# Substitutions in a nanobody against a DUF2846 protein

The target is a DUF2846 domain-containing protein from Aquabacterium sp.

Target sequence: MRRLASRTDSGRIVVVRGQWGDLRGVAEPLLGGEPLQQMIPYSAFAVDVPAGRHQLSTGTDSTAATVDVAAGSVVAVELRRRLDTRDAYDVVPLGRQEAQTLMQGIRVLGLFDRTAPAAGGPRL

Starting nanobody, numbered sequentially: QVQLQESGGGLVQAGGSLRLSCAASGRTSSIYIDGWFRKAPGKEREFVAAITRSSGRTYYADSVKGRFAFSRDNAKNTVYLQMNSLKPEDTAVYYCVALTVEENPDGRYNLEDYWGQGTQVTVSS

Structure prediction before any mutation:
């Protein structure tokens, strides 16, 4: 029961770092200002979030994106390195086919959970 | 902790071919990506090609797709860049790069990039 309610109230964001030539350092996307997962070059992860609007950025001088996530949906975004700095990223929406193509052979870092607990406590 | 040595550069006429080599030594087991960059006078360093060690997937800059081919010889810890149909705009110092990745117990990553000293490629018209 609680598992079904949580799934009907949440969606998934897939974050991809697959831009050619982006070989330096980690990128660290922020969800509402909170760190998610460090990303090495040519990697991806997924995060489950409450349905609704979310803000994604990579910190100091990145362009934040609003990501609208419907319950039960999957939304993909790419981290694209900004041309005007060496270490900043833009968060750019991806189409479903484009995301699937980029995900072939990419290093998957994991699936993470940023949803509210269904019973008001940690999942047991 | 990784040392890289490029070779195979030189002078070639437009339309010609060269094969660059990059031999790696030291802690080569931590290498996640092998790559090639180039630097032409008056330009910023430019990505050329990369290969991921986990999947063998190759990536190329648009300016070299179809003309350059990246390959790896695991037994010799050496990567190659076969450069065909060379153009004067390919003239540059070519650097190989190795990116190492180590995962800490807390799930964060330590990355280091190691660069060779470069090898000159000159394409005459």
């Amino acid at each position: 029961m609680r598992r079904l309610a949580s799934r009907t109230d949440s969606g998934r964001i897939v974050v991809v770092r697959g831009q050619w030539g982006d070989l330096r350092g980690v990128a660290e996307p922020l969800l509402g200002g909170e760190p998610l997962q460090q990303m090495i070059p040519y990697s991806a992860f997924a995060v489950d979030v409450p349905a609704g609007r979310h803000q994604l950025s990579t910190g100091t001088d990145s362009t934040a994106a609003t990501v609208d996530v419907a319950a039960g949906s999957v939304v993909a975004v790419e981290l694209r390195r900004r041309l005007d700095t060496r270490d900043a990223y833009d968060v750019v929406p991806l189409g479903r086919q484009e995301a699937q193509t980029l995900m072939q052979g990419i290093r998957v870092l994991g699936l993470f959970d940023r949803t509210a607990p269904a019973a008001g406590g940690p999942r047991l | 902790q990784v040392q890289l040595q490029e070779s195979g550069g030189g002078l070639v006429q437009a339309g010609g071919s060269l094969r660059l080599s990059c031999a790696a030594s030291g802690r080569t087991s931590s290498i996640y990506i092998d790559g090639w960059f180039r630097k032409a006078p008056g330009k910023e360093r430019e990505f050329v090609a990369a290969i991921t060690r986990s999947s063998g997937r190759t990536y190329y800059a648009d300016s070299v797709k179809g003309r350059f081919a990246f390959s790896r010889d695991n037994a010799k810890n050496t990567v190659y860049l076969q450069m065909n149909s060379l153009k004067p705009e390919d003239t540059a110092v070519y650097y190989c790069v190795a990116l190492t990745v180590e995962e800490n117990p807390d799930g964060r990553y330590n990355l280091e990039d190691y660069w060779g000293q470069g090898t000159q490629v000159t394409v005459s018209s």

All structures and outcomes here are computed predictions, and none has been checked by experiment.

## CDR1 and CDR2 along the target's Y42 and R107

Binder Y32, in CDR1, lies against target I40 and P41 and hydrogen-bonds to the backbone of P41 and Y42, while binder T52, in CDR2, touches target Y42. What follows from Y32->D with T52->W?

Prediction: The modelled interface deteriorates sharply, and no reliable pose emerges. Aspartate may be too short to replace the ring, or tryptophan too bulky for its site.

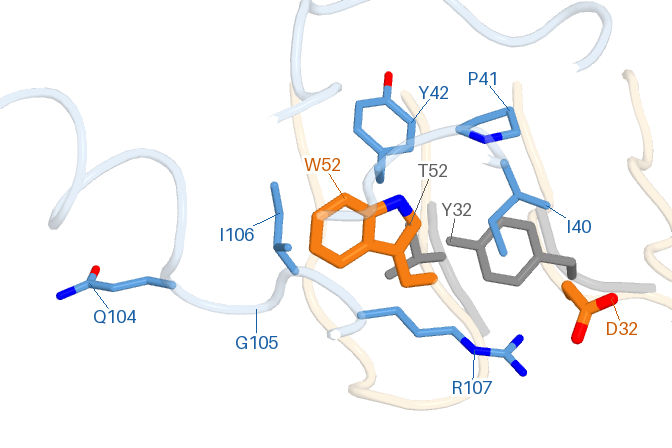
Y32->D and T52->W near target I40, P41 and Y42, with old side chains gray, new ones orange and target residues blue. These views use one predicted model apiece and draw its polar contacts as dashes; only those that persist from model to model count as bonds in the text.

Binder I33 rests on target L23 and Y42, while binder S54 has no lasting contact. How do I33->Y and S54->H fare?

Prediction: Binding is predicted to strengthen, and this candidate becomes the baseline. Y33 meets target W20 and L23 and bonds to the W20 backbone. H54 lies against target I106 and R107 and bonds to the backbone of G105 and R107. Longer reach may help at either position.

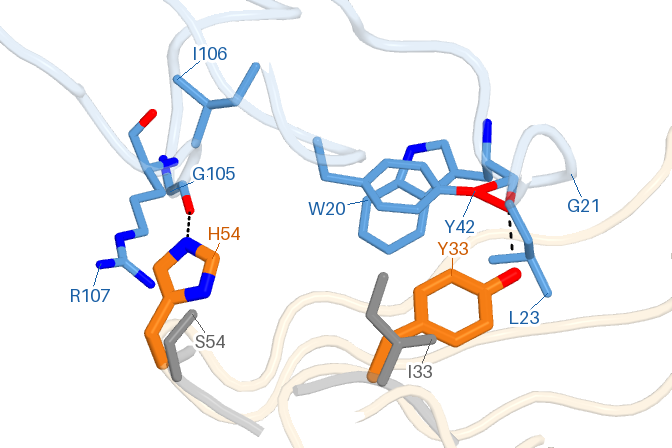
I33->Y and S54->H near target W20, L23 and G105 to R107.

Besides those H54 contacts, binder R57 bonds to the target's Q104 backbone, and binder Y109, in CDR3, meets target V26, Q38 and I40. What about H54->L, R57->H and Y109->F together?

Prediction: Predicted affinity decreases. L54 still touches target R107, H57 only grazes Q104, and F109 sits against I40 and L109. All three positions lose backbone hydrogen bonds, a plausible source of the cost.

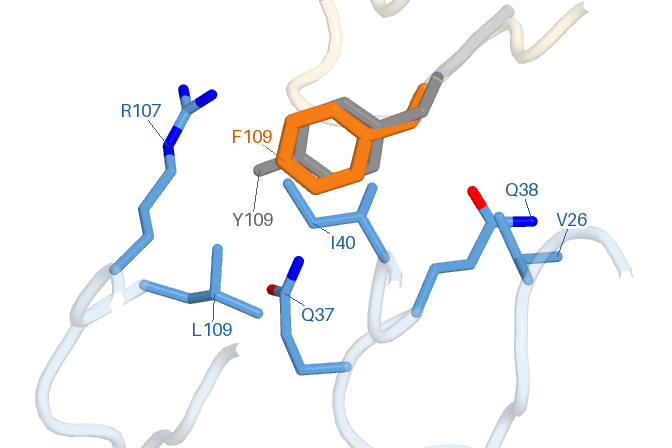
Y109->F near target V26, Q38, I40 and L109.

## The target's D22 to R24 loop and P41 region

Binder D113, in CDR3, makes no consistent contact with the target. What does D113->Y do?

Prediction: The candidate is more likely to bind, by the model, and becomes the baseline. Y113 rests on target L23 and hydrogen-bonds to the backbone of D22, L23 and R24. Tyrosine probably suits this loop because its ring covers the leucine while carrying a hydroxyl within reach of the backbone.

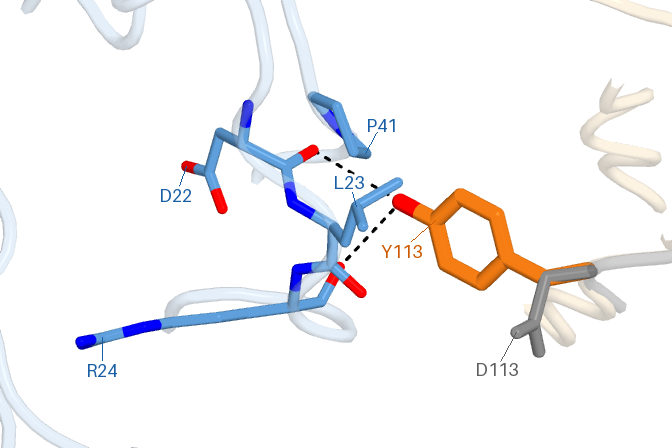
D113->Y beside target D22, L23 and R24.

Binder Y32 now touches target I40 and R107 and retains its backbone bonds, while Y113 holds the target's L23 loop. What happens with Y32->R and Y113->N?

Prediction: Predicted affinity falls steeply. R32 finds no stable partner, and N113 only brushes target L23 and R24. Both rings are gone, and a positive charge near target R107 may add to the penalty.

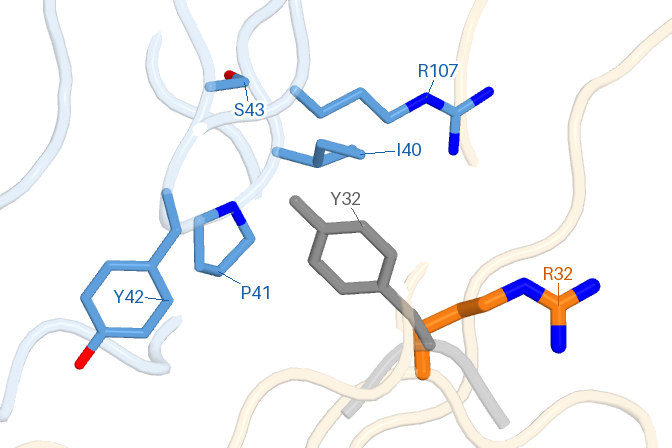
Y32->R near target I40, P41, Y42 and R107.

In CDR2, binder A50 touches target W20, and S55 touches target G105 and bonds to its backbone. Suppose A50->W and S55->I accompany Y32->I, at the tyrosine beside target I40. What results?

Prediction: This candidate is far less likely to bind, by the model. I32 scarcely reaches target I40 and R107, W50 meets L23 instead of W20, and I55 touches G105 without bonding. Lost hydrogen bonds and crowding could both contribute.

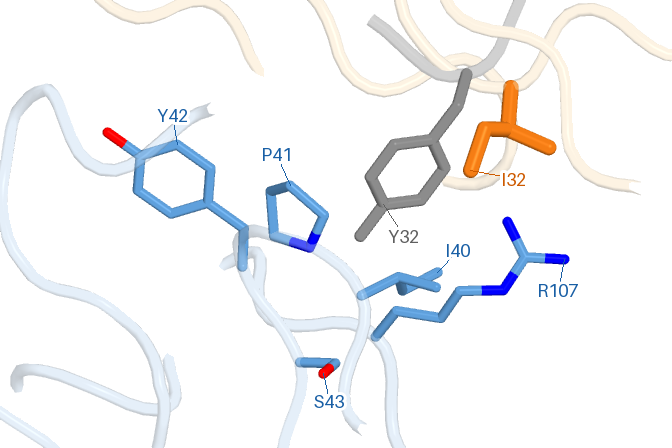
Y32->I near target I40, P41, Y42 and R107.

## Around the target's Q38 and I40

Binder Y109 lies against target Q38 and I40 and bonds to Q38 through its own backbone. What is the effect of Y109->F alone?

Prediction: Predicted affinity is essentially unchanged, and the baseline stays. F109 keeps the same contacts, so the hydroxyl appears dispensable. This suggests that the CDR2 substitutions were the costly ones when Y109->F appeared earlier.

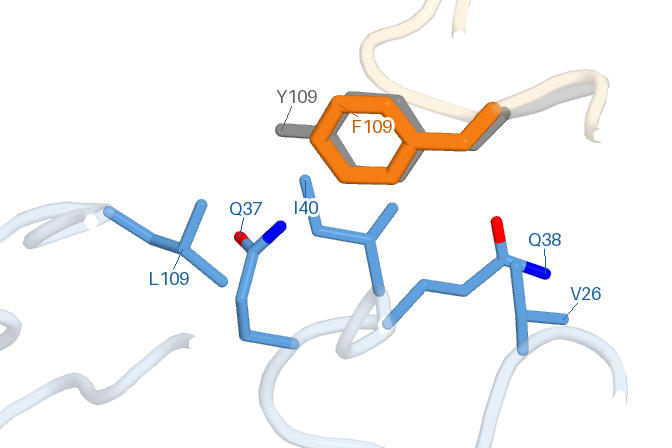
Y109->F beside target Q38 and I40.

Binder Y32 combines packing on target I40 and R107 with bonds to the P41 and Y42 backbone. How does Y32->I fare by itself?

Prediction: It is predicted to weaken binding. I32 keeps only the contact with target R107, so a shorter, purely hydrophobic side chain seems insufficient. The loss is smaller than with A50->W and S55->I included, implying that at least one of those also hurts.

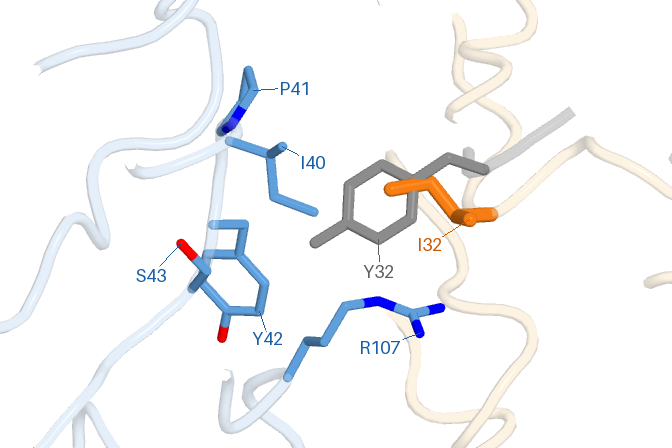
Y32->I near target I40, P41, Y42 and R107.

Binder A50 touches target W20, R108 forms a salt bridge with target E28 and rests on Q38, and Y113 bonds to the target's L23 loop. What comes of A50->E, R108->F and Y113->H?

Prediction: The modelled interface deteriorates badly, leaving no trustworthy pose. Burying a charge beside target W20 is one possible cause, but the three effects cannot be separated.

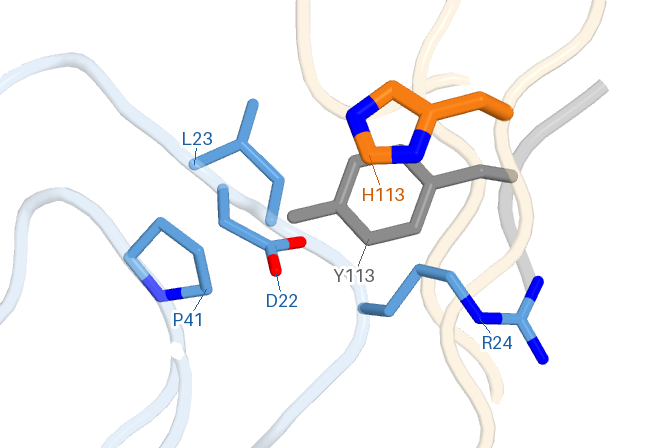
Y113->H near target D22, L23 and R24.

Binder H54 touches target R107, L111 contacts target G25, V26 and P41, and Y113 covers target L23. How do H54->R, L111->I and Y113->D compare?

Prediction: Binding is predicted to weaken greatly. R54 brings a positive charge close to target R107, and D113 loses hold of the loop. I111 keeps target G25 and V26 and trades P41 for I40, so repulsion and the missing tyrosine look the likelier causes.

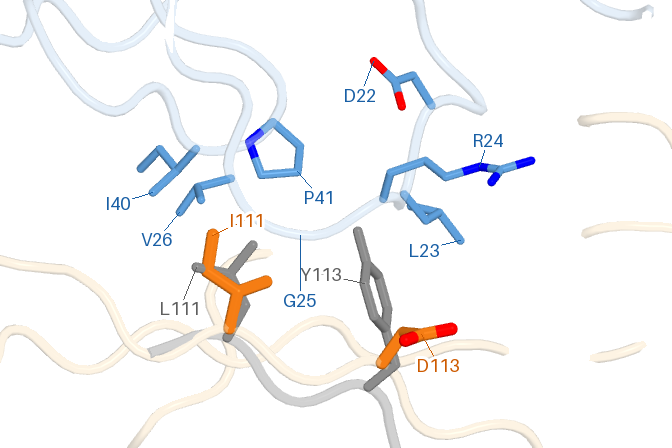
L111->I and Y113->D near target D22 to V26, I40 and P41.

Binder R108 pairs with target E28 and leans on Q38. What changes with R108->K?

Prediction: The candidate is about as likely to bind, by the model, and the baseline stands. K108 keeps the contact with target Q38 but loses the salt bridge, which therefore seems to contribute little.

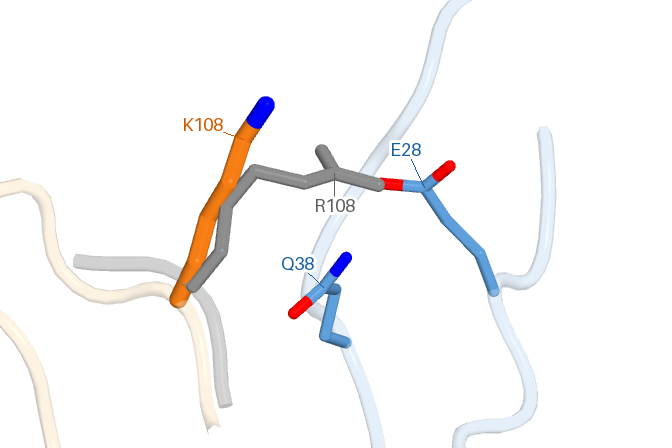
R108->K near target E28 and Q38.

## The target's Y42 and Q104 region

Binder Y33 now rests on target Y42, and R108 still meets target E28 and Q38. What do Y33->N and R108->Y produce?

Prediction: Predicted affinity drops sharply, with no dependable pose. Asparagine may be too small and polar to cover target Y42, or position 108 may tolerate a ring poorly.

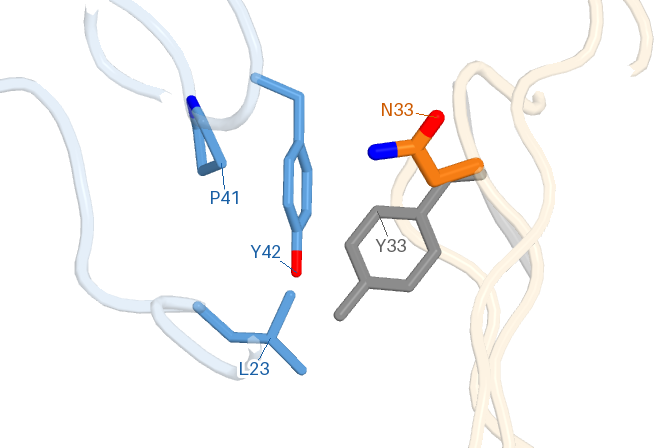
Y33->N near target L23, P41 and Y42.

Binder Y33, H54 and R57 touch target Y42, R107 and Q104, respectively. What follows from Y33->I, H54->S and R57->Y?

Prediction: The modelled interface deteriorates. I33 covers target L23 and Y42, and Y57 bonds to Q104 while touching G105, but S54 has no lasting partner. Losing the histidine's contact is a plausible cause, though it is not isolated.

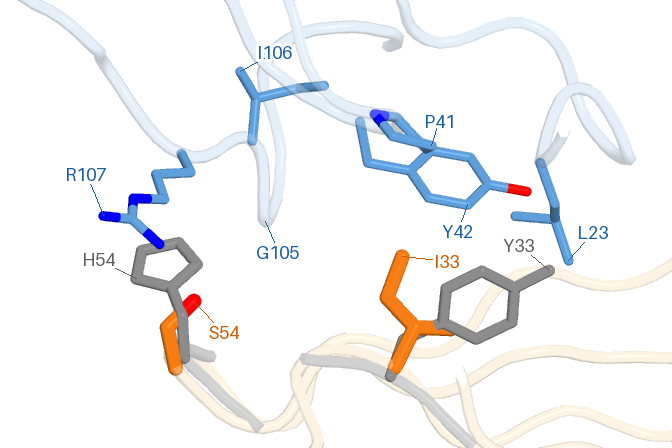
Y33->I and H54->S near target L23, Y42 and G105 to R107.

Binder Y32 bonds to the target's P41 and Y42 backbone, and R57 lies against target Q104. What about Y32->F with R57->M?

Prediction: The candidate is less likely to bind, by the model. F32 still meets target I40 and R107 but loses the hydrogen bonds, while M57 touches Q104 and G105. The missing hydroxyl probably matters, although methionine may share responsibility.

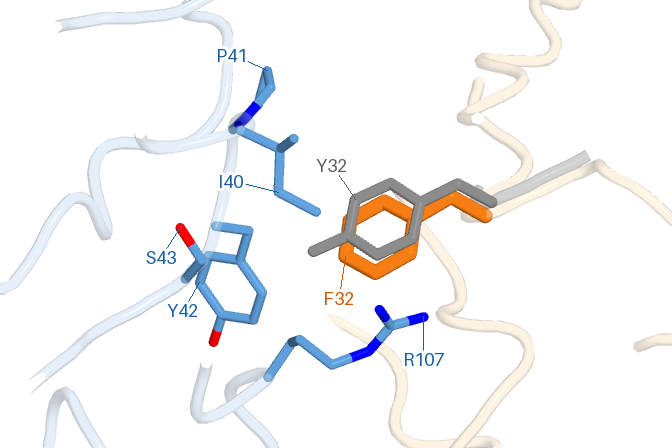
Y32->F near target I40, P41, Y42 and R107.

Binder Y33 touches target Y42, its neighbor D34 has no regular target contact, and R108 meets target E28 and Q38. How do Y33->I, D34->M and R108->K fare?

Prediction: Predicted affinity increases, making this the baseline. I33 stays on target Y42, K108 keeps only Q38, and M34 makes no steady contact. Elsewhere, binder Y32, F47 and T52 gain packing on target P41, L23 and Y42, respectively. The substituted residues' own contacts do not explain the gain. Since R108->K alone was neutral, position 33 or 34 may help indirectly, perhaps by settling CDR1.

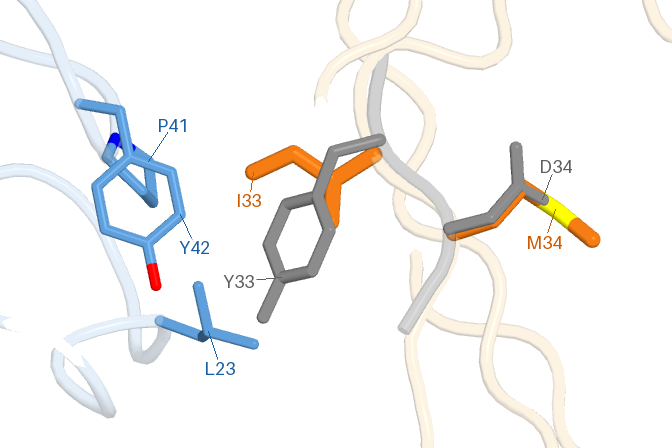
Y33->I and D34->M near target L23, P41 and Y42.

## The whole interface

That candidate is the best overall, with a confidently modelled interface, and is far more likely to bind than the start, by the model. It carries D34->M, S54->H, R108->K and D113->Y, with position 33 back to isoleucine.

Final sequence: QVQLQESGGGLVQAGGSLRLSCAASGRTSSIYIMGWFRKAPGKEREFVAAITRHSGRTYYADSVKGRFAFSRDNAKNTVYLQMNSLKPEDTAVYYCVALTVEENPDGKYNLEYYWGQGTQVTVSS

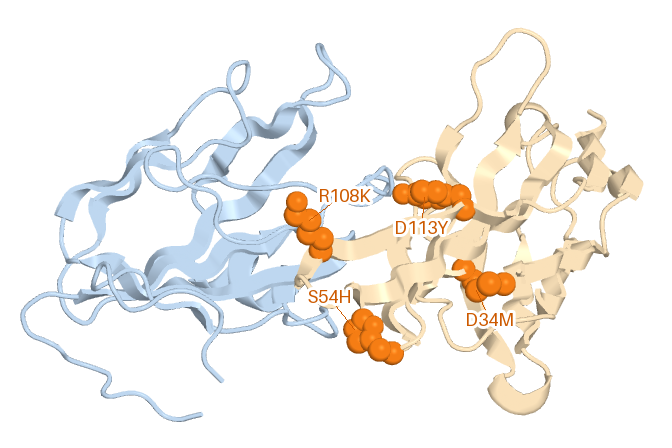
The final complex, with the target pale blue, the binder pale orange and side chains that differ from the start as orange spheres.

The predictions favor side chains that both pack on this target and hydrogen-bond to its backbone: binder Y32 at target I40 to Y42, Y113 at the L23 loop and, less certainly, H54 at G105 and R107. Binder S55 and R57 add backbone bonds between target T101 and G105.

They also favor hydrophobic cover, with binder I33 on target Y42, F37, F47 and Y59 around W20 and L23, and L99, V101 and L111 over P41, I40 and V26. Binder position 109 accepts tyrosine or phenylalanine, and 108 accepts arginine or lysine. Methionine at 34 belongs to the best combination, though its role is uncertain.

The predictions argue against replacing binder Y32 or Y113. On evidence from combined substitutions only, they also discourage positive charge beside target R107, bulky or charged residues at binder position 50, and aromatic rings at 108.